# Varying a nanobody against the translation initiation inhibitor YjgF

The target was the translation initiation inhibitor YjgF from Acetobacteraceae.

Target sequence: MRLLRNLWILIRLSGWRPMPACLHSPVDRDTLSRNTGPIGAAQGCLCYCKSKRPFMSKILRTNPNPILSSVVEYHGFIFTQGVVARNLDLDIEGQTKDVLEQIDALLEQHGTDNTRLLQAQIWLKDINDRDAMNKLWSAWLPENHAPARACVQAAMADPRVLVEIMLITTK

Starting nanobody, numbered sequentially along the chain: QLQLVESGGGLVQAGGSMRLSCAASRNIFVVDVGWHRQAPGKQRELVAKIDFGDTDYADSVKGRFTISRDNTKNTVYLQMNSLKVEDTAVYYCAAWWSAFDASYWGQGTQVTVSS

The predicted pose of the binder on its target:
């Protein structure tokens, strides 16, 4: 699901001519364009723009590999990968705690926390484990800070995975 | 960032009791939290730790110290009973994640046990 529209800000500077090479000097306002010809020099200082390189908001990617990033950040929104337990021999409560600890650490590393959740997607191998997972989920959440959430049954790539959680947060 | 503020230290007579508090700036339910201490001229040592449901203690304090947590207040406590002069130290609250190679520390609170 896409929660964000593309929020690209394109800043275009005019080419070499007719406008503008923008030059800021230590004096307040030396960014003016100049037309050709000595008579046109009365427009004040010249603004020089060498390229029309668009200024786009950066997408920051943490620990990327060819098929995913651990975290993607764009305009202060933070998207996590699907997180699974590191120790897959644990039962549903153990795997859920492990997942939530990893998520908590990822959010801390990126300047946010579980008071800033926007959306959660939770996949369970067995939907009958939902109450056990919810016990830890609810204890982890601050009061009145629950995100929009879907929790569904799914077969995950490794059959030992009992729970997988993916979050969208804001800074 | 997670911030930790210790309180409750001071002067106490040997055999007495004292409770330290560590207030966290946010929920610490899945975060490992513990108390370390540093006596004059000694290295800092772990005294007690608590994670989700498990506690662990240094041998020197087992049976005398109890770590506990109040998640509604985001606060971790160290109840120290039967205090000895050798318990004199600066006590630090620390938090860490097993998935993250970093820890955060409070500024410390002095505990002085007089004979």
């Amino acid at each position: 699901m896409r929660l964000l529209r593309n929020l690209w800000i394109l800043i275009r500077l005019s080419g070499w001519r007719p406008m503008p090479a923008c030059l800021h000097s230590p004096v307040d306002r030396d960014t003016l364009s100049r037309n050709t010809g000595p008579i046109g020099a009365a427009q004040g200082c010249l603004c020089y723009c060498k390229s029309k390189r668009p200024f786009m908001s950066k997408i920051l990617r943490t620990n990327p590999n060819p098929i995913l990033s651990s975290v993607v950040e764009y305009h202060g929104f933070i998207f996590t990968q699907g997180v699974v337990a590191r120790n897959l021999d644990l039962d549903i409560e153990g795997q859920t705690k492990d997942v939530l600890e990893q998520i908590d650490a990822l959010l801390e590393q990126h300047g946010t926390d579980n008071t800033r959740l926007l959306q959660a997607q939770i996949w369970l191998k067995d939907i009958n484990d939902r109450d056990a997972m919810n016990k830890l989920w609810s204890a982890w959440l601050p009061e009145n800070h629950a995100p929009a959430r879907a929790c569904v049954q799914a077969a995950m790539a490794d059959p030992r995975v009992l729970v997988e959680i993916m979050l969208i947060t804001t800074k | 960032q997670l911030q930790l503020v210790e309180s409750g230290g001071g002067l106490v007579q040997a055999g007495g009791s004292m409770r330290l508090s560590c207030a966290a700036s946010r929920n610490i339910f899945v975060v490992d939290v513990g108390w370390h201490r540093q006596a004059p001229g000694k290295q800092r040592e772990l005294v007690a730790k608590i994670d989700f449901g498990d506690t662990d203690y240094a041998d020197s304090v087992k049976g005398r110290f109890t770590i506990s947590r109040d998640n509604t207040k985001n606060t971790v406590y160290l109840q120290m009973n039967s205090l000895k002069v050798e318990d004199t130290a600066v006590y630090y609250c620390a938090a860490w994640w097993s998935a993250f190679d970093a820890s955060y520390w409070g500024q410390g609170t002095q505990v002085t046990v007089s004979s």

Every structure and binding outcome here was predicted from a modeled interface, and none was measured.

## CDR3 and CDR1 against the target's helices

The first variant combined W97R and F100V in CDR3. The binder's Trp97 had hydrogen-bonded to target Asp104 and rested against Ala105 and Glu108, while its Phe100 lay on target Gln109. With these mutations in place, predicted binding was far weaker than for the starting design. No reliable pose emerged, but removing both aromatic rings plausibly cost too much packing.

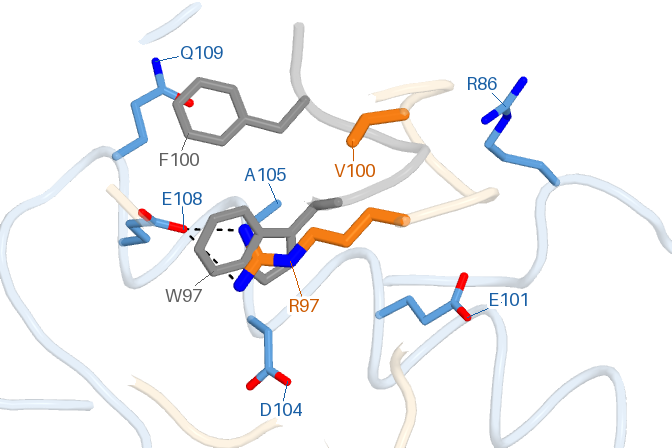
W97R and F100V near target Asp104, Glu108 and Gln109, with old side chains in gray, new ones in orange and target residues in blue. Throughout, dashed lines are the polar contacts of just the one model drawn; a bond that most other predictions lack is treated as absent in the text.

Next came N27L and S98D. The binder's Asn27 had hydrogen-bonded to the backbone of target Trp140, and its Ser98 to target Arg86 and Glu101. Per the model, the pair probably impaired recognition severely. The complex could not be placed with confidence, although leucine's side chain cannot form hydrogen bonds, and aspartate may have repelled Glu101.

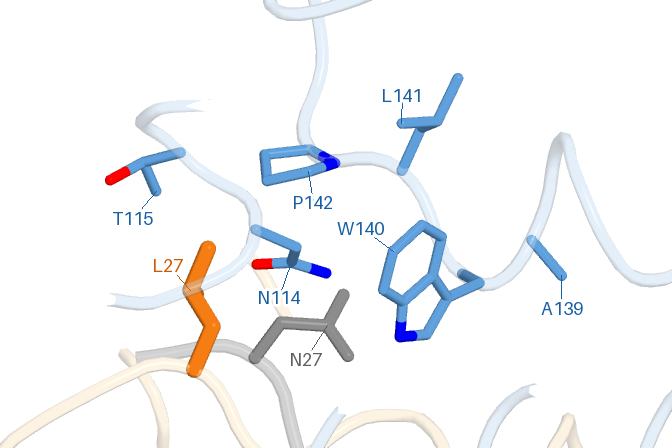
N27L beside target Ala139 and Trp140.

V30K and D32H changed CDR1, where Val30 had nestled against target Leu100, Glu101, Asp104 and Trp140, and the binder's Asp32 sat near the like-charged Glu101. The computed verdict was that the pair destabilized binding. The pose was uncertain, but putting lysine in a partly hydrophobic site may have outweighed any relief of charge repulsion.

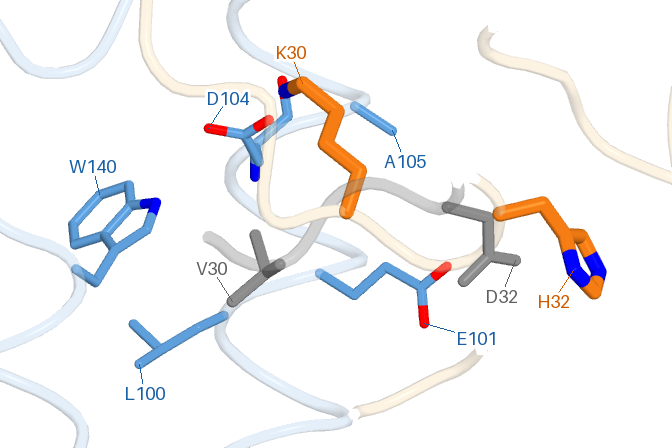
V30K and D32H laid onto the earlier pose, near target Leu100, Glu101, Asp104 and Trp140.

F29I and V30I altered the same valine and its neighbor Phe29, which had leaned on target Ala139 and Trp140. The bottom line was much poorer predicted binding, with no dependable structure to inspect. Both positions stayed hydrophobic, suggesting that shape also mattered here.

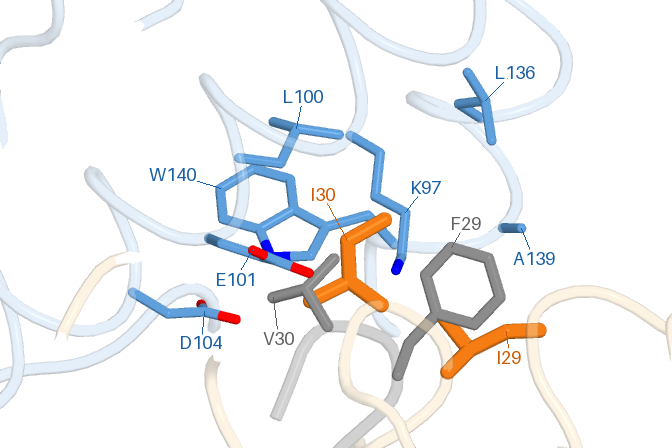
F29I and V30I near target Leu100, Leu136, Ala139 and Trp140.

N27D and V31I replaced the binder's Asn27, partner of the target Trp140 backbone, and its Val31, which only grazed target Asp104. With this pair, modeled binding came out far weaker than for the best design so far, still the starting sequence. The contacts were unresolved, though an aspartate would be unable to donate a hydrogen bond as asparagine can.

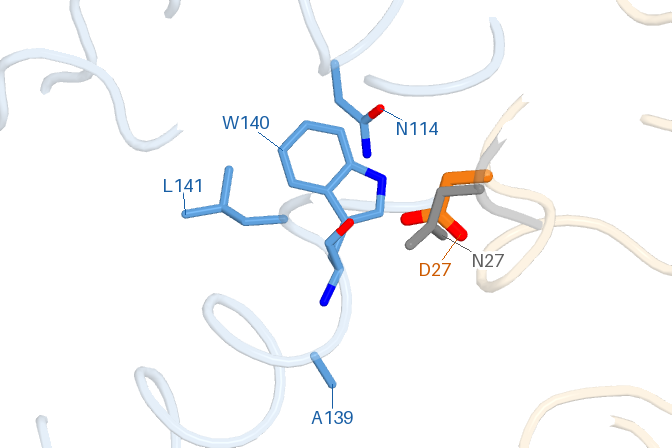
N27D laid onto the earlier pose, beside target Ala139 and Trp140.

F29L and V30H again changed the two binder residues that lay against target Trp140. With both in place, predicted binding was far weaker than for the best design so far. The model gave no trustworthy pose, but a larger, more polar histidine may have fitted poorly in the valine's space.

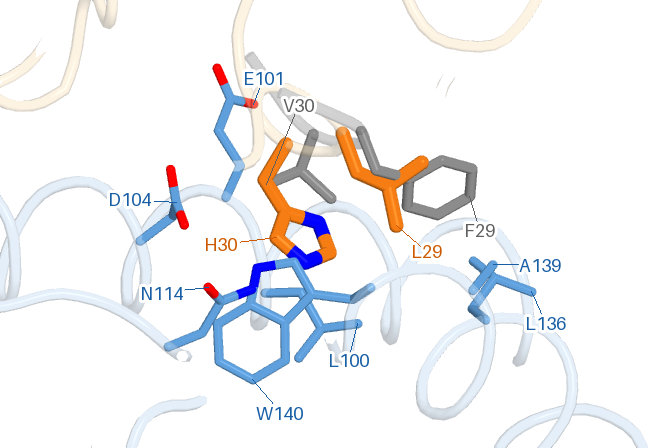
F29L and V30H laid onto the earlier pose, near target Leu100, Ala139 and Trp140.

N27I and W97R spanned both loops, replacing the binder's hydrogen-bond partners for the target's Trp140 backbone and Asp104. Per the model, they probably did great harm to recognition. The geometry remained uncertain. Arginine might seem suited to the acidic target surface, but it may have been a poor substitute for a broad, rigid ring.

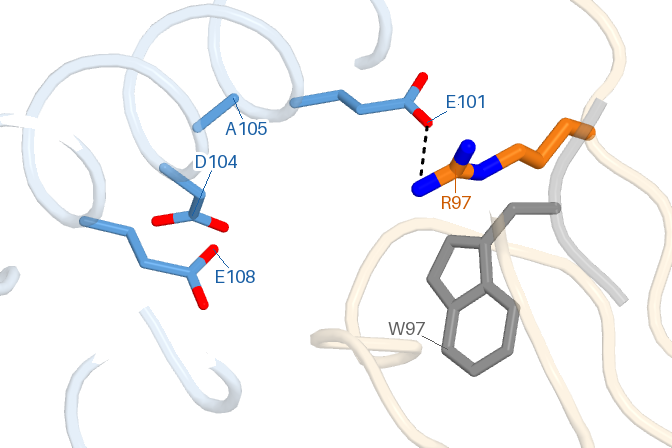
W97R near target Glu101, Asp104, Ala105 and Glu108.

S98Y and F100T changed CDR3, where serine had bonded to target Arg86 and Glu101 and phenylalanine had touched target Gln109. The predicted verdict was strong destabilization of binding, and no clear pose was found. Tyrosine may have crowded the serine's site, while threonine offered less surface for packing.

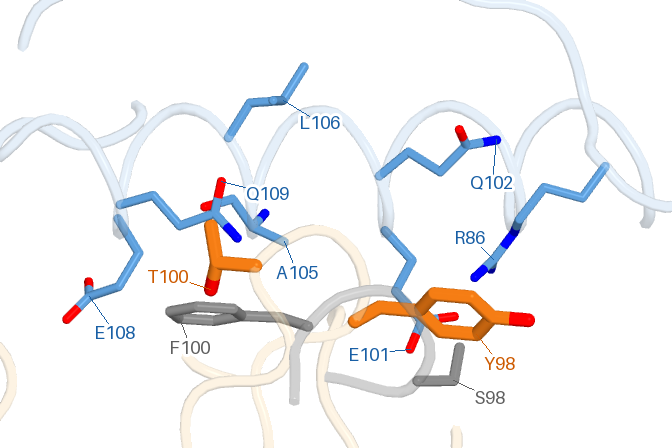
S98Y and F100T laid onto the earlier pose, near target Arg86, Glu101 and Gln109.

## The patch around target Ala139 and Trp140

F29Y and V31I modified the binder's ring on target Ala139 and Trp140 and the valine that brushed target Asp104. The bottom line was essentially unchanged predicted binding, and neither mutation was kept. The pose shifted, yet the binder's Tyr29 held the same partners, its Ile31 only skimmed target Glu101 and Asp104, and its Asn27 gained packing on Trp140. The tolerance of V31I here suggested that N27D had been the main liability when those two were paired.

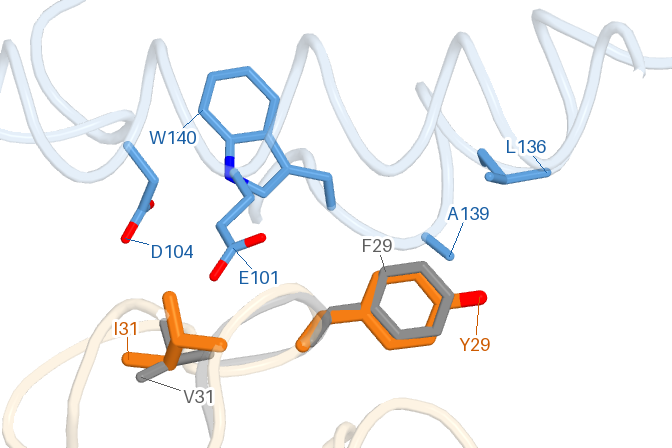
F29Y and V31I near target Asp104, Ala139 and Trp140, with the old binder laid onto the new pose.

F29E and W97N replaced one binder ring on target Ala139 and Trp140 and another on target Asp104, Ala105 and Glu108. With these mutations, computed binding came out far weaker than for the best design so far. No pose was convincing, but smaller polar side chains likely gave up packing on both patches.

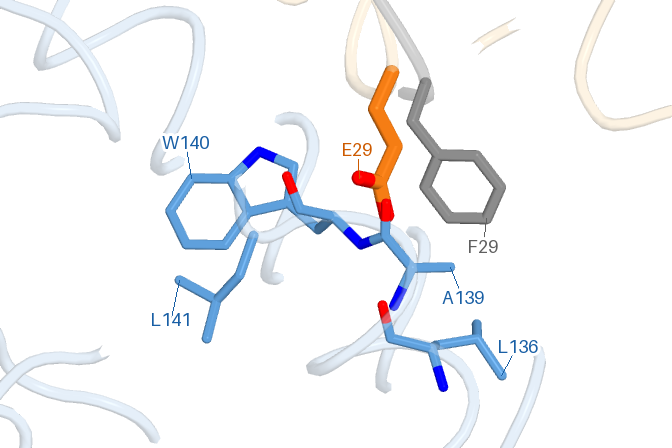
F29E laid onto the earlier pose, beside target Leu136, Ala139 and Trp140.

## CDR3 between target Glu108 and Arg86, and the neighboring CDR1

A102Q and Y104R lay late in CDR3. The binder's Ala102 had made no steady contact, while its Tyr104 had touched and hydrogen-bonded to target Glu108. With both in place, predicted binding was far stronger, and this variant became the best design so far.

The binder's Gln102 hydrogen-bonded to the backbone of target Ala105 and lay against Glu108 and Gln109. Its Arg104 kept the packing on Glu108 and formed a salt bridge with it, while its Phe100 moved from target Gln109 to Ala105 and Leu106. Longer reach, complementary charge and a more hydrophobic seat for the ring probably all helped, though the two mutations' contributions could not be separated.

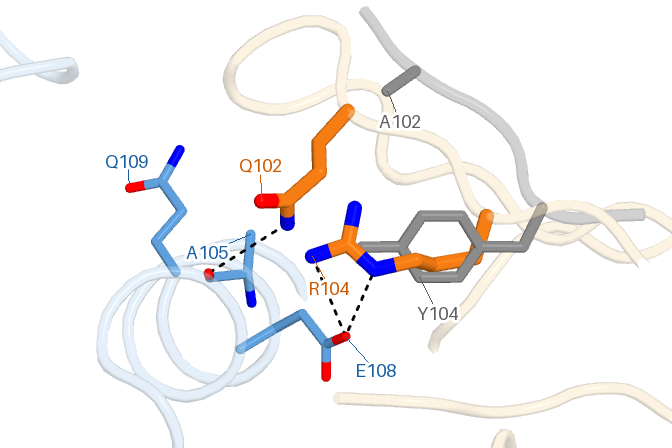
A102Q and Y104R beside target Ala105, Glu108 and Gln109.

F29I and A99D were added to that design, in which the binder's Phe29 touched target Leu136, Ala139 and Trp140, and its Ala99 touched target Gln102. Per the model, the pair probably enhanced recognition, and both were carried forward.

The binder's Asp99 formed a salt bridge with target Arg86, while its Ile29 retained Ala139 and Trp140. Binder Ser98 now bonded to Arg86 through a backbone hydrogen bond, Phe100 gained contact with target Gln102, and binder Asn27 traded its hydrogen bond to Trp140 for packing. The new charge pair was a plausible source of the gain, but was never tested alone. Isoleucine's acceptance at position 29 also hinted that V30I had caused the earlier F29I and V30I loss, although the background differed.

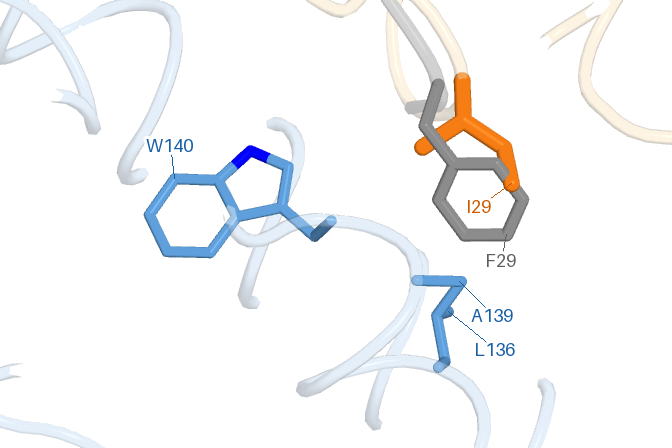
F29I beside target Leu136, Ala139 and Trp140.

V31L and S98M followed. The binder's Val31 had scarcely reached target Asp104, and its Ser98 had hydrogen-bonded to target Arg86 and Glu101. The computed verdict was strong destabilization relative to the best design so far. Leu31 now rested on Asp104, but Met98 kept only the backbone bond to Glu101. The binder's Phe100 also lost target Leu106, and its Gln102 switched its hydrogen bond from target Ala105 to Gln109. As with the aspartate and tyrosine variants, the result suggested that position 98 needed serine's small size and hydroxyl.

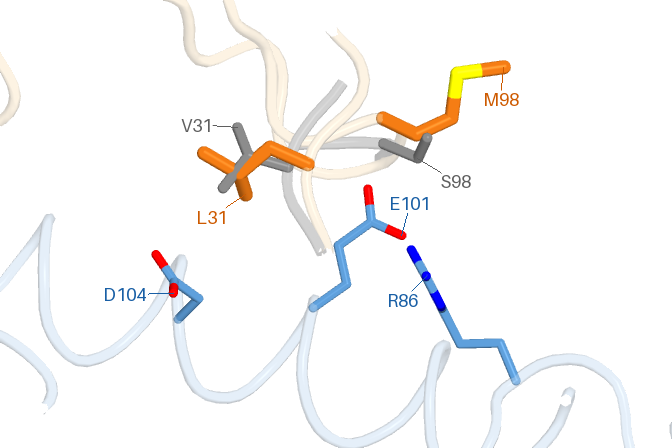
V31L and S98M near target Arg86, Glu101 and Asp104.

F100V and R104Y replaced the binder's ring on target Gln102, Ala105 and Leu106 and the arginine paired with target Glu108. The bottom line was much poorer predicted binding. The new contacts could not be established, but tyrosine cannot make a salt bridge, and valine probably covered less of the helix.

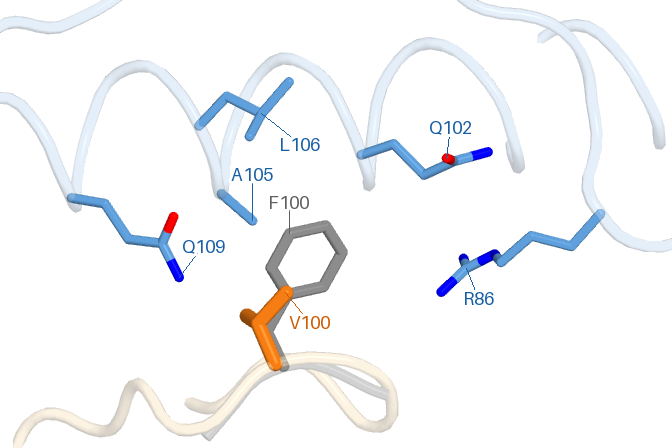
F100V laid onto the earlier pose, near target Gln102, Ala105 and Leu106.

V31F and Q102E changed the binder's valine beside target Asp104 and its glutamine against target Ala105, Glu108 and Gln109. With this pair, modeled binding came out far weaker than for the best design so far. No reliable complex resulted. Glutamate could not donate glutamine's hydrogen bond and may have repelled Glu108, while phenylalanine may have been too bulky.

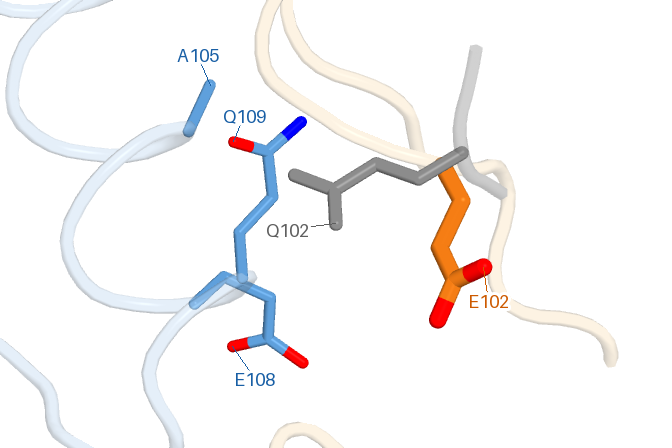
Q102E laid onto the earlier pose, beside target Ala105, Glu108 and Gln109.

## The interface as a whole

The best design overall carried F29I, A99D, A102Q and Y104R, and was predicted to bind far more strongly than the start, in a confidently modeled pose.

Final sequence: QLQLVESGGGLVQAGGSMRLSCAASRNIIVVDVGWHRQAPGKQRELVAKIDFGDTDYADSVKGRFTISRDNTKNTVYLQMNSLKVEDTAVYYCAAWWSDFDQSRWGQGTQVTVSS

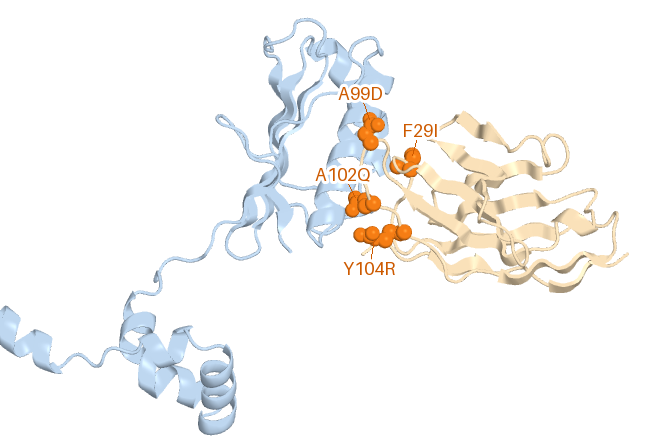
The final complex, with the target in pale blue, the binder in pale orange and side chains that differ from the start as orange spheres.

The predictions favored a binder that packed closely along the target's helices and matched the nearby charges. In CDR3, this meant aromatic Trp97 and Phe100 around target Ala105, a small hydrogen-bonding Ser98 at target Glu101, and a neutral donor, Gln102, at the Ala105 backbone. Acidic binder Asp99 suited target Arg86, while basic binder Arg104 suited target Glu108. The binder's unvaried Arg26 also paired with target Asp104 and Glu108.

In CDR1, the predictions favored polar Asn27 and compact Val30 near target Trp140. Binder position 29 accommodated phenylalanine, tyrosine or isoleucine, and position 31 made little contact in the favored designs.

The predictions disfavored variants that removed the rings at binder positions 97 and 100, replaced Asn27, enlarged Val30 or Ser98, or put an acid at position 98 or 102. Because every variant carried two mutations, these single-position preferences remained inferences.